# Tuning a minibinder against a Gracilibacillus DUF2487 family protein

The target is a DUF2487 family protein from Gracilibacillus.

Target sequence: MKWETSSIETFFQEQQYIDTLCIPLLPVTFKTESDAKKYANQAELLQILTHELERDFMGRIFLSTPYTYFVENDYDEEVQRINQWTEEMGDKFRHKFLLTFDVHWKKREGTLSSTLIWLPSRYIENVDSNEAKEWVTDQKSQVSELIQSFW

Starting binder: MTFEEVKDKLGRTFSEWLKENGITLTKEEKDAIVYYLKRALDDENGLFEIADYLKELDLTDDQYDVVAEFITDAASAGDEYIEYVIKELQ

Computed backbone of the complex, before any changes:
Amino acid sequence: MKWETSSIETFFQEQQYIDTLCIPLLPVTFKTESDAKKYANQAELLQILTHELERDFMGRIFLSTPYTYFVENDYDEEVQRINQWTEEMGDKFRHKFLLTFDVHWKKREGTLSSTLIWLPSRYIENVDSNEAKEWVTDQKSQVSELIQSFW
Amino acid sequence: MTFEEVKDKLGRTFSEWLKENGITLTKEEKDAIVYYLKRALDDENGLFEIADYLKELDLTDDQYDVVAEFITDAASAGDEYIEYVIKELQ
């Protein structure tokens, strides 16, 4: 299930079964071309991964709109903001996961109100390549196992 | 592996990265990092554990943020780049 018009009626009909929220954390920077390429690639691959994860678990996972942030921001302030954002969800979701390739969140995972899933990133310029598809499948398998361990 | 190969893939050497960010590491910190990097290379799930190992070190937040960014980028590039970091710290 994801945030789109075609899903909303089904969500409200099935919401007792759709108990798992997934929020991708998308990094943004315009500071250097090199950093922009790195973080744009992370964001692109994370969105591919999370869409495929949602497809596999359509009956239980709700894929939220992404949380976007500038990597130059204070991560402790970003923690406070994402905690407030997930608080607005109330008790609708029994399980809340934040997904990221950005290791700076990992240091702060003890102050997050949601469960952080950090994955090592890989720079793959052609996101439609067989290399990208195979890598995403491997990462999705790891994330799926971890999420299912909470069920 | 040459410094030019490292710069082509990662943009900086590890020592250049630390210097640019004003980070210094003690011998004890370097030895601890090397210990965990070697474990990560030997472990089937070493990449997923590498950030947890670095979090367990007695690093300041500034040291962690700089060191962990480079090391996870190196891990993403391949095992030979982790081996490079080990050599730089020894």

All structures and binding effects below are computed, not measured.

## Design 1: F48S+Y64D

Binder F48, on helix 4, rests against target L119, P120 and Q142, while Y64, on helix 5, lies along target K107. Relative to the starting sequence, F48S+Y64D greatly weakens the predicted association.

The variant has no reliably modelled binding mode. Replacing both aromatic rings with small polar groups probably removes too much buried surface, though either change could be responsible.

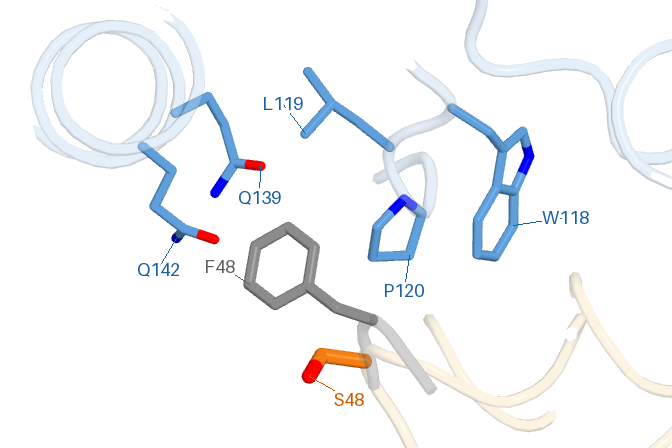
F48S beside target W118, L119, P120, Q139 and Q142, with the old side chain gray, the new one orange and target residues blue. Dashes in these pictures mark polar contacts in a single prediction; the text counts only contacts that most of the models share.

## Design 2: D61I

D61, on binder helix 5, touches target K107 and forms a salt bridge with it. With D61I, predicted binding is enhanced.

Isoleucine gives up the salt bridge but stays against K107. Lysine has a long hydrocarbon stem, and covering it may be worth more than an exposed charge pair that competes with water. This variant becomes the parent sequence.

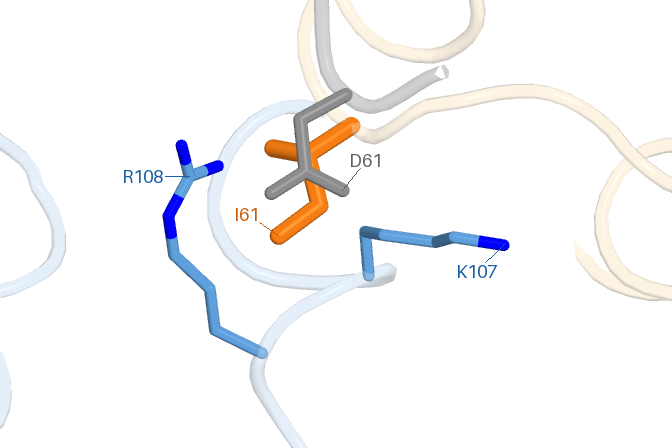
D61I with target K107 and R108.

## Design 3: E69D+S76K

On binder helix 5, E69 forms a salt bridge with target K38, hydrogen bonds to target Y39 and H104, and leans on H104. S76 hydrogen bonds to the backbone of target S121. The E69D+S76K variant is predicted to lose much of its affinity.

Its placement on the target is uncertain. Aspartate has less reach than glutamate, and lysine brings bulk and positive charge to a close backbone contact, but the two effects cannot be separated. The parent sequence stays.

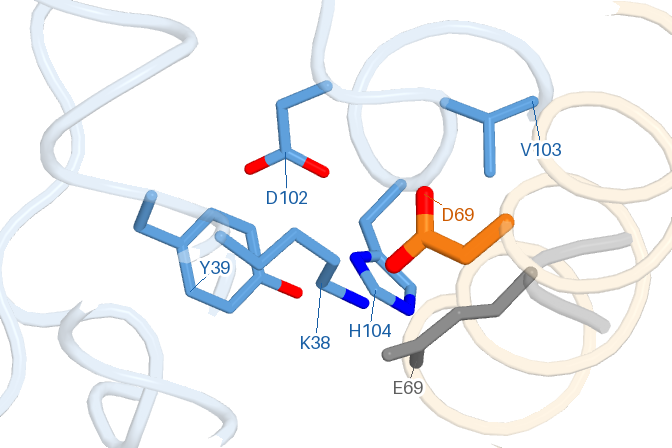
E69D, with the variant overlaid on the earlier pose, near target K38, Y39 and H104.

## Design 4: E69R

Here only binder E69 changes, the partner of target K38, Y39 and H104. E69R sharply weakens predicted binding.

No dependable pose emerges. The likely problem is a long, positive side chain facing target K38, which turns attraction into repulsion. The change is dropped.

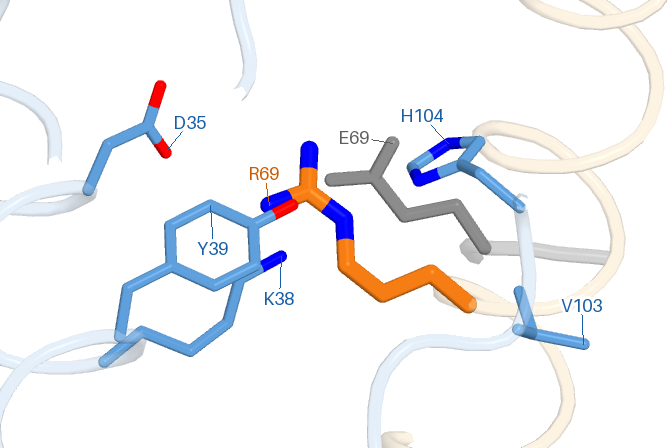
E69R, with the variant overlaid on the earlier pose, near target D35, K38, Y39 and H104.

## Design 5: L59F+E69Q

L59, in a binder loop, only grazes target K107, while E69 engages target K38, Y39 and H104. Judged against the parent sequence, the predicted effect of L59F+E69Q is about neutral.

F59 remains at the fringe of K107. Q69 keeps the contact and hydrogen bond with H104 but loses the links to K38 and Y39. Elsewhere, binder I50 reaches target W118, and binder D65 loses a backbone hydrogen bond with H104. The salt bridge at 69 thus looks dispensable, at least in this combination. Neither change is kept.

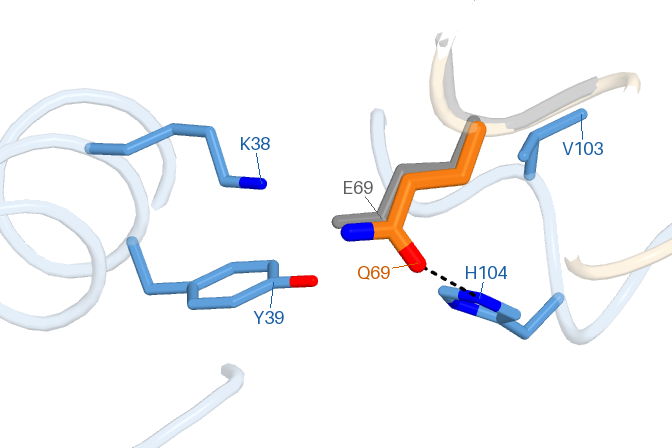
E69Q with target K38, Y39, V103 and H104.

## Design 6: I61L

Binder I61 sits against target K107. Relative to the parent sequence, I61L does not appreciably alter the predicted association.

Leucine touches both K107 and R108 of the target, to no clear benefit. The site seems to value aliphatic character more than a particular branching pattern. I61 stays.

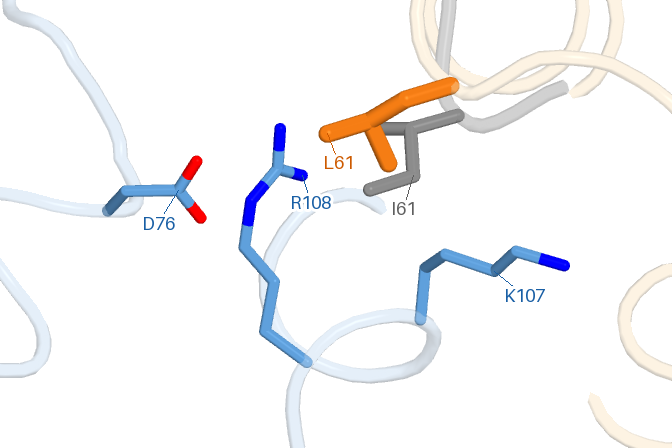
I61L with target D76, K107 and R108.

## Design 7: K55E+E69N

K55, on binder helix 4, lies against target K106 and forms a salt bridge with target E109. Binder E69 still engages target K38, Y39 and H104. With K55E+E69N, predicted binding is greatly diminished.

E55 touches K107 instead and has no bridge to E109. N69 hydrogen bonds to K38 and stays against H104, while binder T72 loses contact with target W118. An acid near E109 is a plausible culprit, but both changed positions give up salt bridges, so this pair alone cannot settle it. Both are discarded.

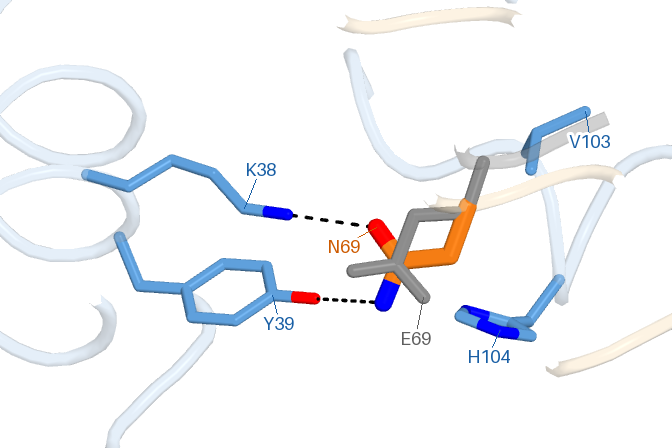
E69N with target K38, Y39, V103 and H104.

## Design 8: R39Y+A77L

Neither binder R39, on helix 3, nor A77, on helix 5, is in steady contact with the target. The R39Y+A77L variant shows a large gain in predicted affinity.

The new tyrosine stays off the interface, and L77 just brushes target Y123. More happens elsewhere: binder L47 meets target P120, I50 meets W118, and S76 settles against S121. Hydrogen bonds from binder D65, E69 and S76 to target H104, Y39 and S121, respectively, are lost. The binder may be seating itself better along the W118 to Y123 stretch, though neither change can be credited alone. Both enter the parent sequence.

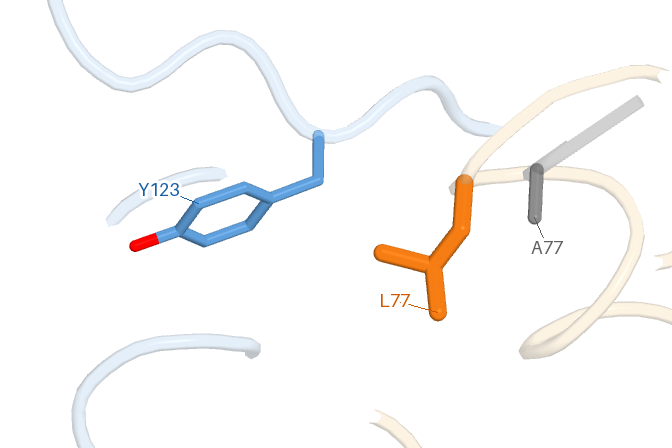
A77L with target Y123.

## Design 9: F3K+W17E

Binder F3, on helix 1, and W17, on helix 2, have no lasting target contacts. F3K+W17E strengthens predicted binding.

Neither new residue engages the target, although binder E69 regains its hydrogen bond to target Y39. The contacts do little to explain the gain, which may be an indirect effect on the binder's fold or surface. Both changes are carried forward.

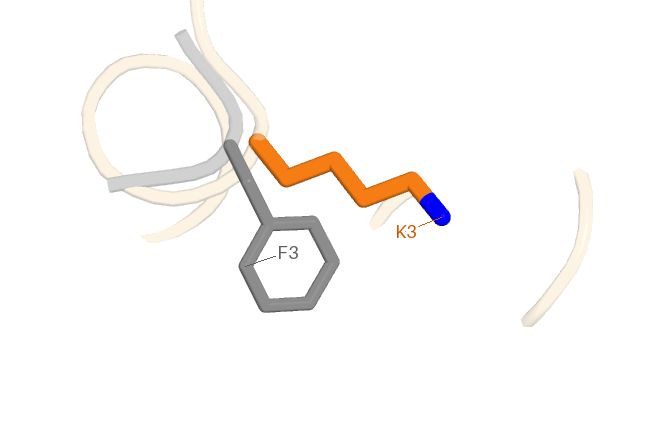
F3K, with no target residue close enough to show.

## Design 10: L59E

Binder loop residue L59 makes only glancing contact with target K107. Judged against the parent sequence, the effect of L59E is a large reduction in predicted binding.

Glutamate forms no steady contact, despite the nearby lysine. Binder F48 shifts from target Q139 and Q142 toward W118, and E44 replaces N45 as the binder's hydrogen-bond partner for Q142. Since phenylalanine was tolerated at 59 in design 5, a hydrophobic residue may be needed to brace the loop between helices 4 and 5. L59 stays.

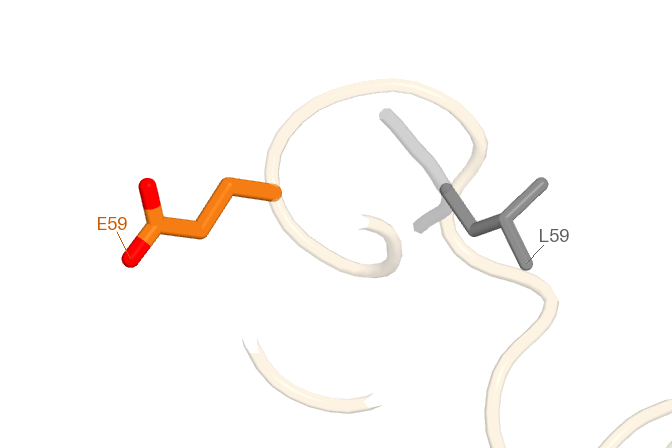
L59E, with the old binder overlaid on the new pose and no target residue close enough to show.

## Design 11: F48H+T72W

Binder F48 now touches target L119, P120, Q139 and Q142, and T72, on helix 5, touches target W118. Relative to the parent sequence, F48H+T72W greatly weakens the predicted association.

H48 contacts W118, L119 and P120 but neither glutamine, while W72 spreads across target V103, W118 and P120. Binder I50 loses W118, and Y64 loses target K106. Histidine may be too polar for this patch, or tryptophan may wedge the helices out of place. The pair is not kept.

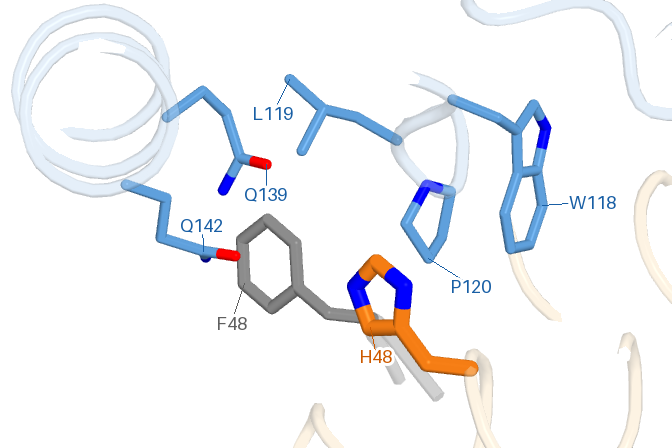
F48H with target W118, L119, P120, Q139 and Q142.

## Design 12: F48A

This time binder F48 changes alone, in its site among target L119, P120, Q139 and Q142. With F48A, predicted binding is diminished.

Alanine only skims W118 and P120, and binder N45 loses its hydrogen bond to Q142. This single change suggests that the phenyl ring supplies useful nonpolar surface that a methyl group cannot replace. F48 stays.

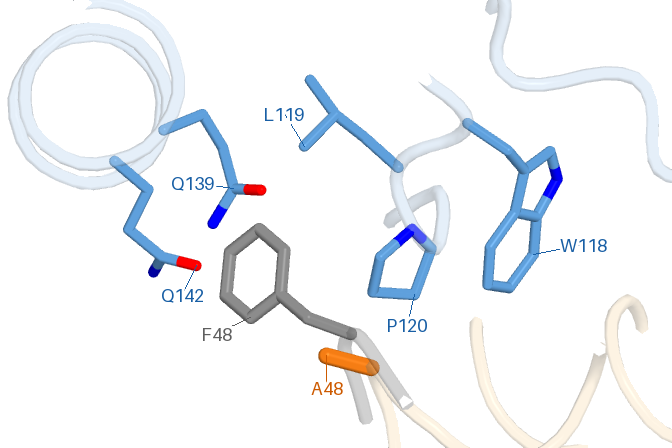
F48A with target W118, L119, P120, Q139 and Q142.

## Design 13: A68M+E69T

A68, on binder helix 5, touches target V103, and its neighbor E69 engages target K38, Y39 and H104. The A68M+E69T variant roughly keeps its predicted affinity.

M68 still contacts V103, so there appears to be room for a flexible nonpolar chain. T69 hydrogen bonds to H104 and lets go of K38 and Y39. As in design 5, a neutral polar residue that reaches H104 seems adequate. The parent sequence is unchanged.

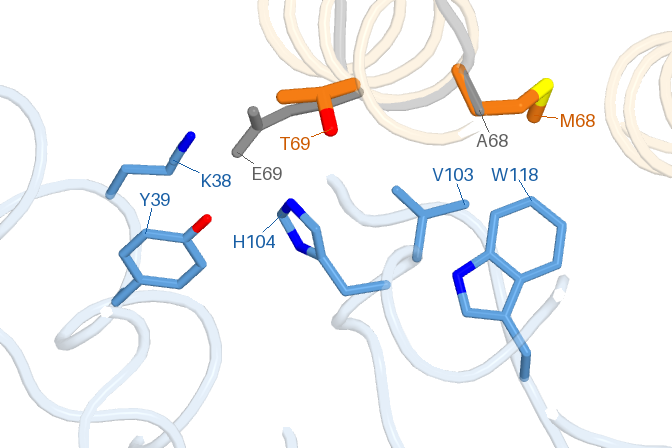
A68M+E69T with target K38, Y39, V103, H104 and W118.

## Design 14: N45G+L77Y

N45, on binder helix 4, hydrogen bonds to target Q142, and binder L77 lightly touches target Y123. N45G+L77Y leaves predicted binding about the same.

Glycine loses the hydrogen bond, while Y77 makes fuller contact with Y123. A loss and a gain may cancel, or both edge contacts may simply matter little. Neither change is adopted.

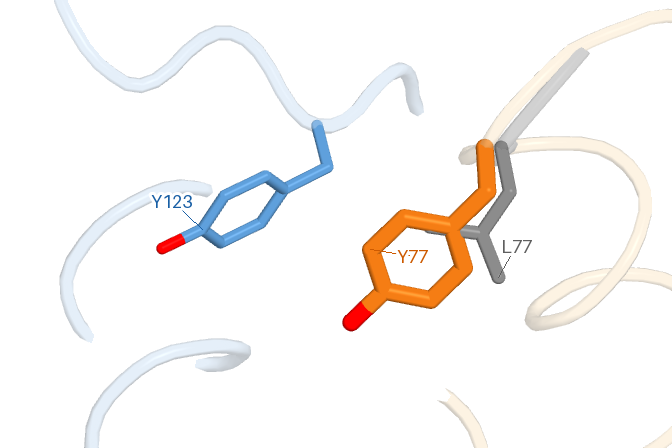
L77Y with target Y123.

## Design 15: F48T+A51Q

Binder F48 covers target L119, P120, Q139 and Q142. One helical turn along, A51 sits against target K106 and W118. Judged against the parent sequence, F48T+A51Q brings a large reduction in predicted binding.

The complex cannot be modelled with confidence. Losing the ring probably hurts, as it did with F48A, and glutamine may add crowding where alanine fitted snugly. Both changes are dropped.

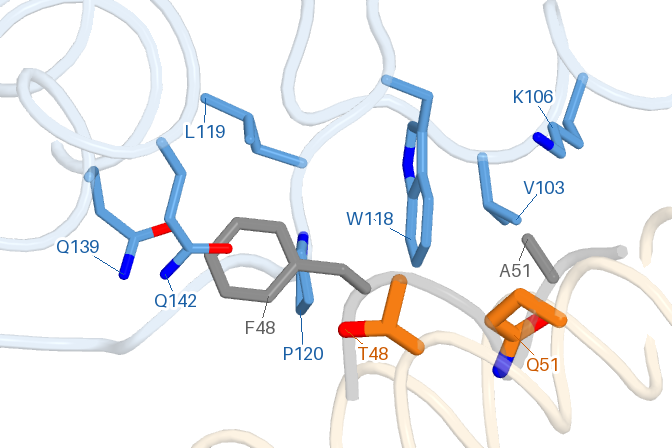
F48T+A51Q with target V103, K106, W118, L119, P120, Q139 and Q142.

## Design 16: I61V+E69N

Binder I61 lies against target K107, while E69 engages target K38, Y39 and H104. Relative to the parent sequence, I61V+E69N makes little difference to the predicted association.

Valine only grazes K107 and R108, and N69 retains just the H104 contact. Asparagine's acceptability here points toward K55E as the trouble in design 7, although the parent sequence has changed since then. Neither change is kept.

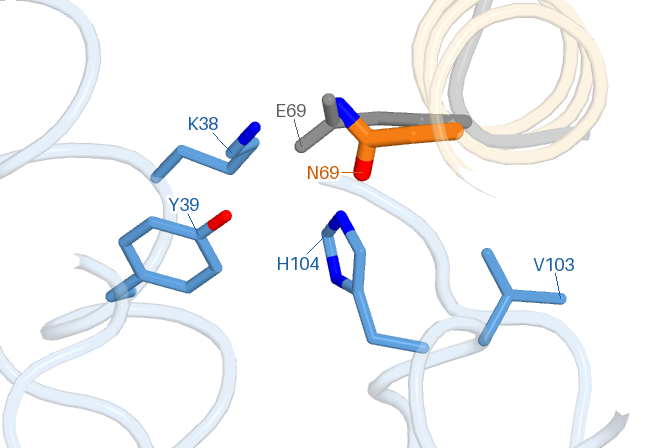
E69N with target K38, Y39, V103 and H104.

## Design 17: Y64W+S76F

Binder Y64 lies along target K106 and K107. S76 nestles against target S121 and R122, and its backbone hydrogen bonds to that of target Y123. With Y64W+S76F, predicted binding is greatly diminished.

W64 keeps both lysines and adds a contact and hydrogen bond with target V103. F76 keeps the backbone bond and extends to target K38 and Y123, while binder D73 no longer rests against K38. The added contacts do not explain the loss, though one or both larger rings may strain the fit. The parent sequence stays.

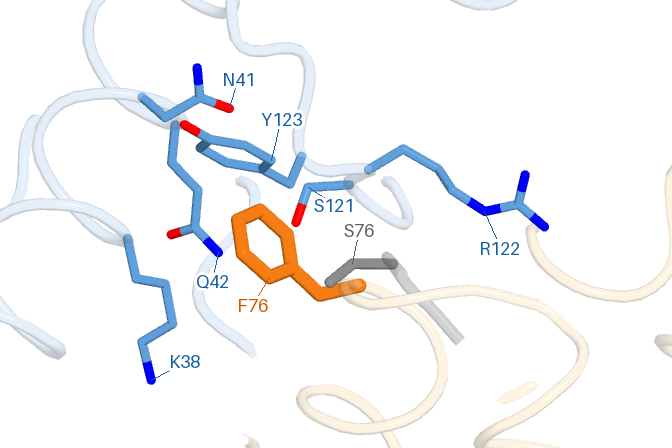
S76F with target K38, N41, Q42, S121, R122 and Y123.

## What the predictions favor for this target

The best design overall is design 9, which carries F3K+W17E+R39Y+D61I+A77L. It is predicted to bind far better than the starting sequence, with a confidently modelled interface.

Final binder: MTKEEVKDKLGRTFSEELKENGITLTKEEKDAIVYYLKYALDDENGLFEIADYLKELDLTIDQYDVVAEFITDAASLGDEYIEYVIKELQ

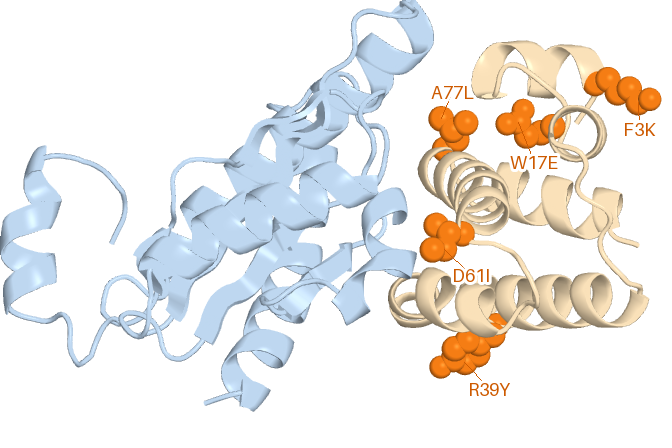
The whole final complex, with the target pale blue, the binder pale orange and side chains that differ from the start as orange spheres.

Binder helices 4 and 5 carry the interface. The predictions favor nonpolar coverage of target W118 to P120 by binder L47, F48, I50 and A51, with T72 alongside. Keep phenylalanine at 48, since every design replacing it fares worse.

Along target K106 and K107, they favor binder Y64 and an aliphatic residue at 61. Isoleucine beats aspartate there, with leucine and, in combination, valine about equal to it. Keep binder 59 hydrophobic, and preferably keep K55 opposite target E109.

Binder 69, facing target K38 and H104, accepts glutamate and, in the pairs tried, neutral polar residues. The surrounding salt bridges, from binder D52, D65 and D73 to target K106, R108 and K38, remain untested.

Avoid arginine at binder 69 and glutamate at 59. Be wary of an acid at 55 and of enlarging A51, Y64, T72 or S76, though that evidence comes only from paired changes. Finally, look beyond the contact surface, because the largest predicted gain comes from a pair of changes that hardly touch the target.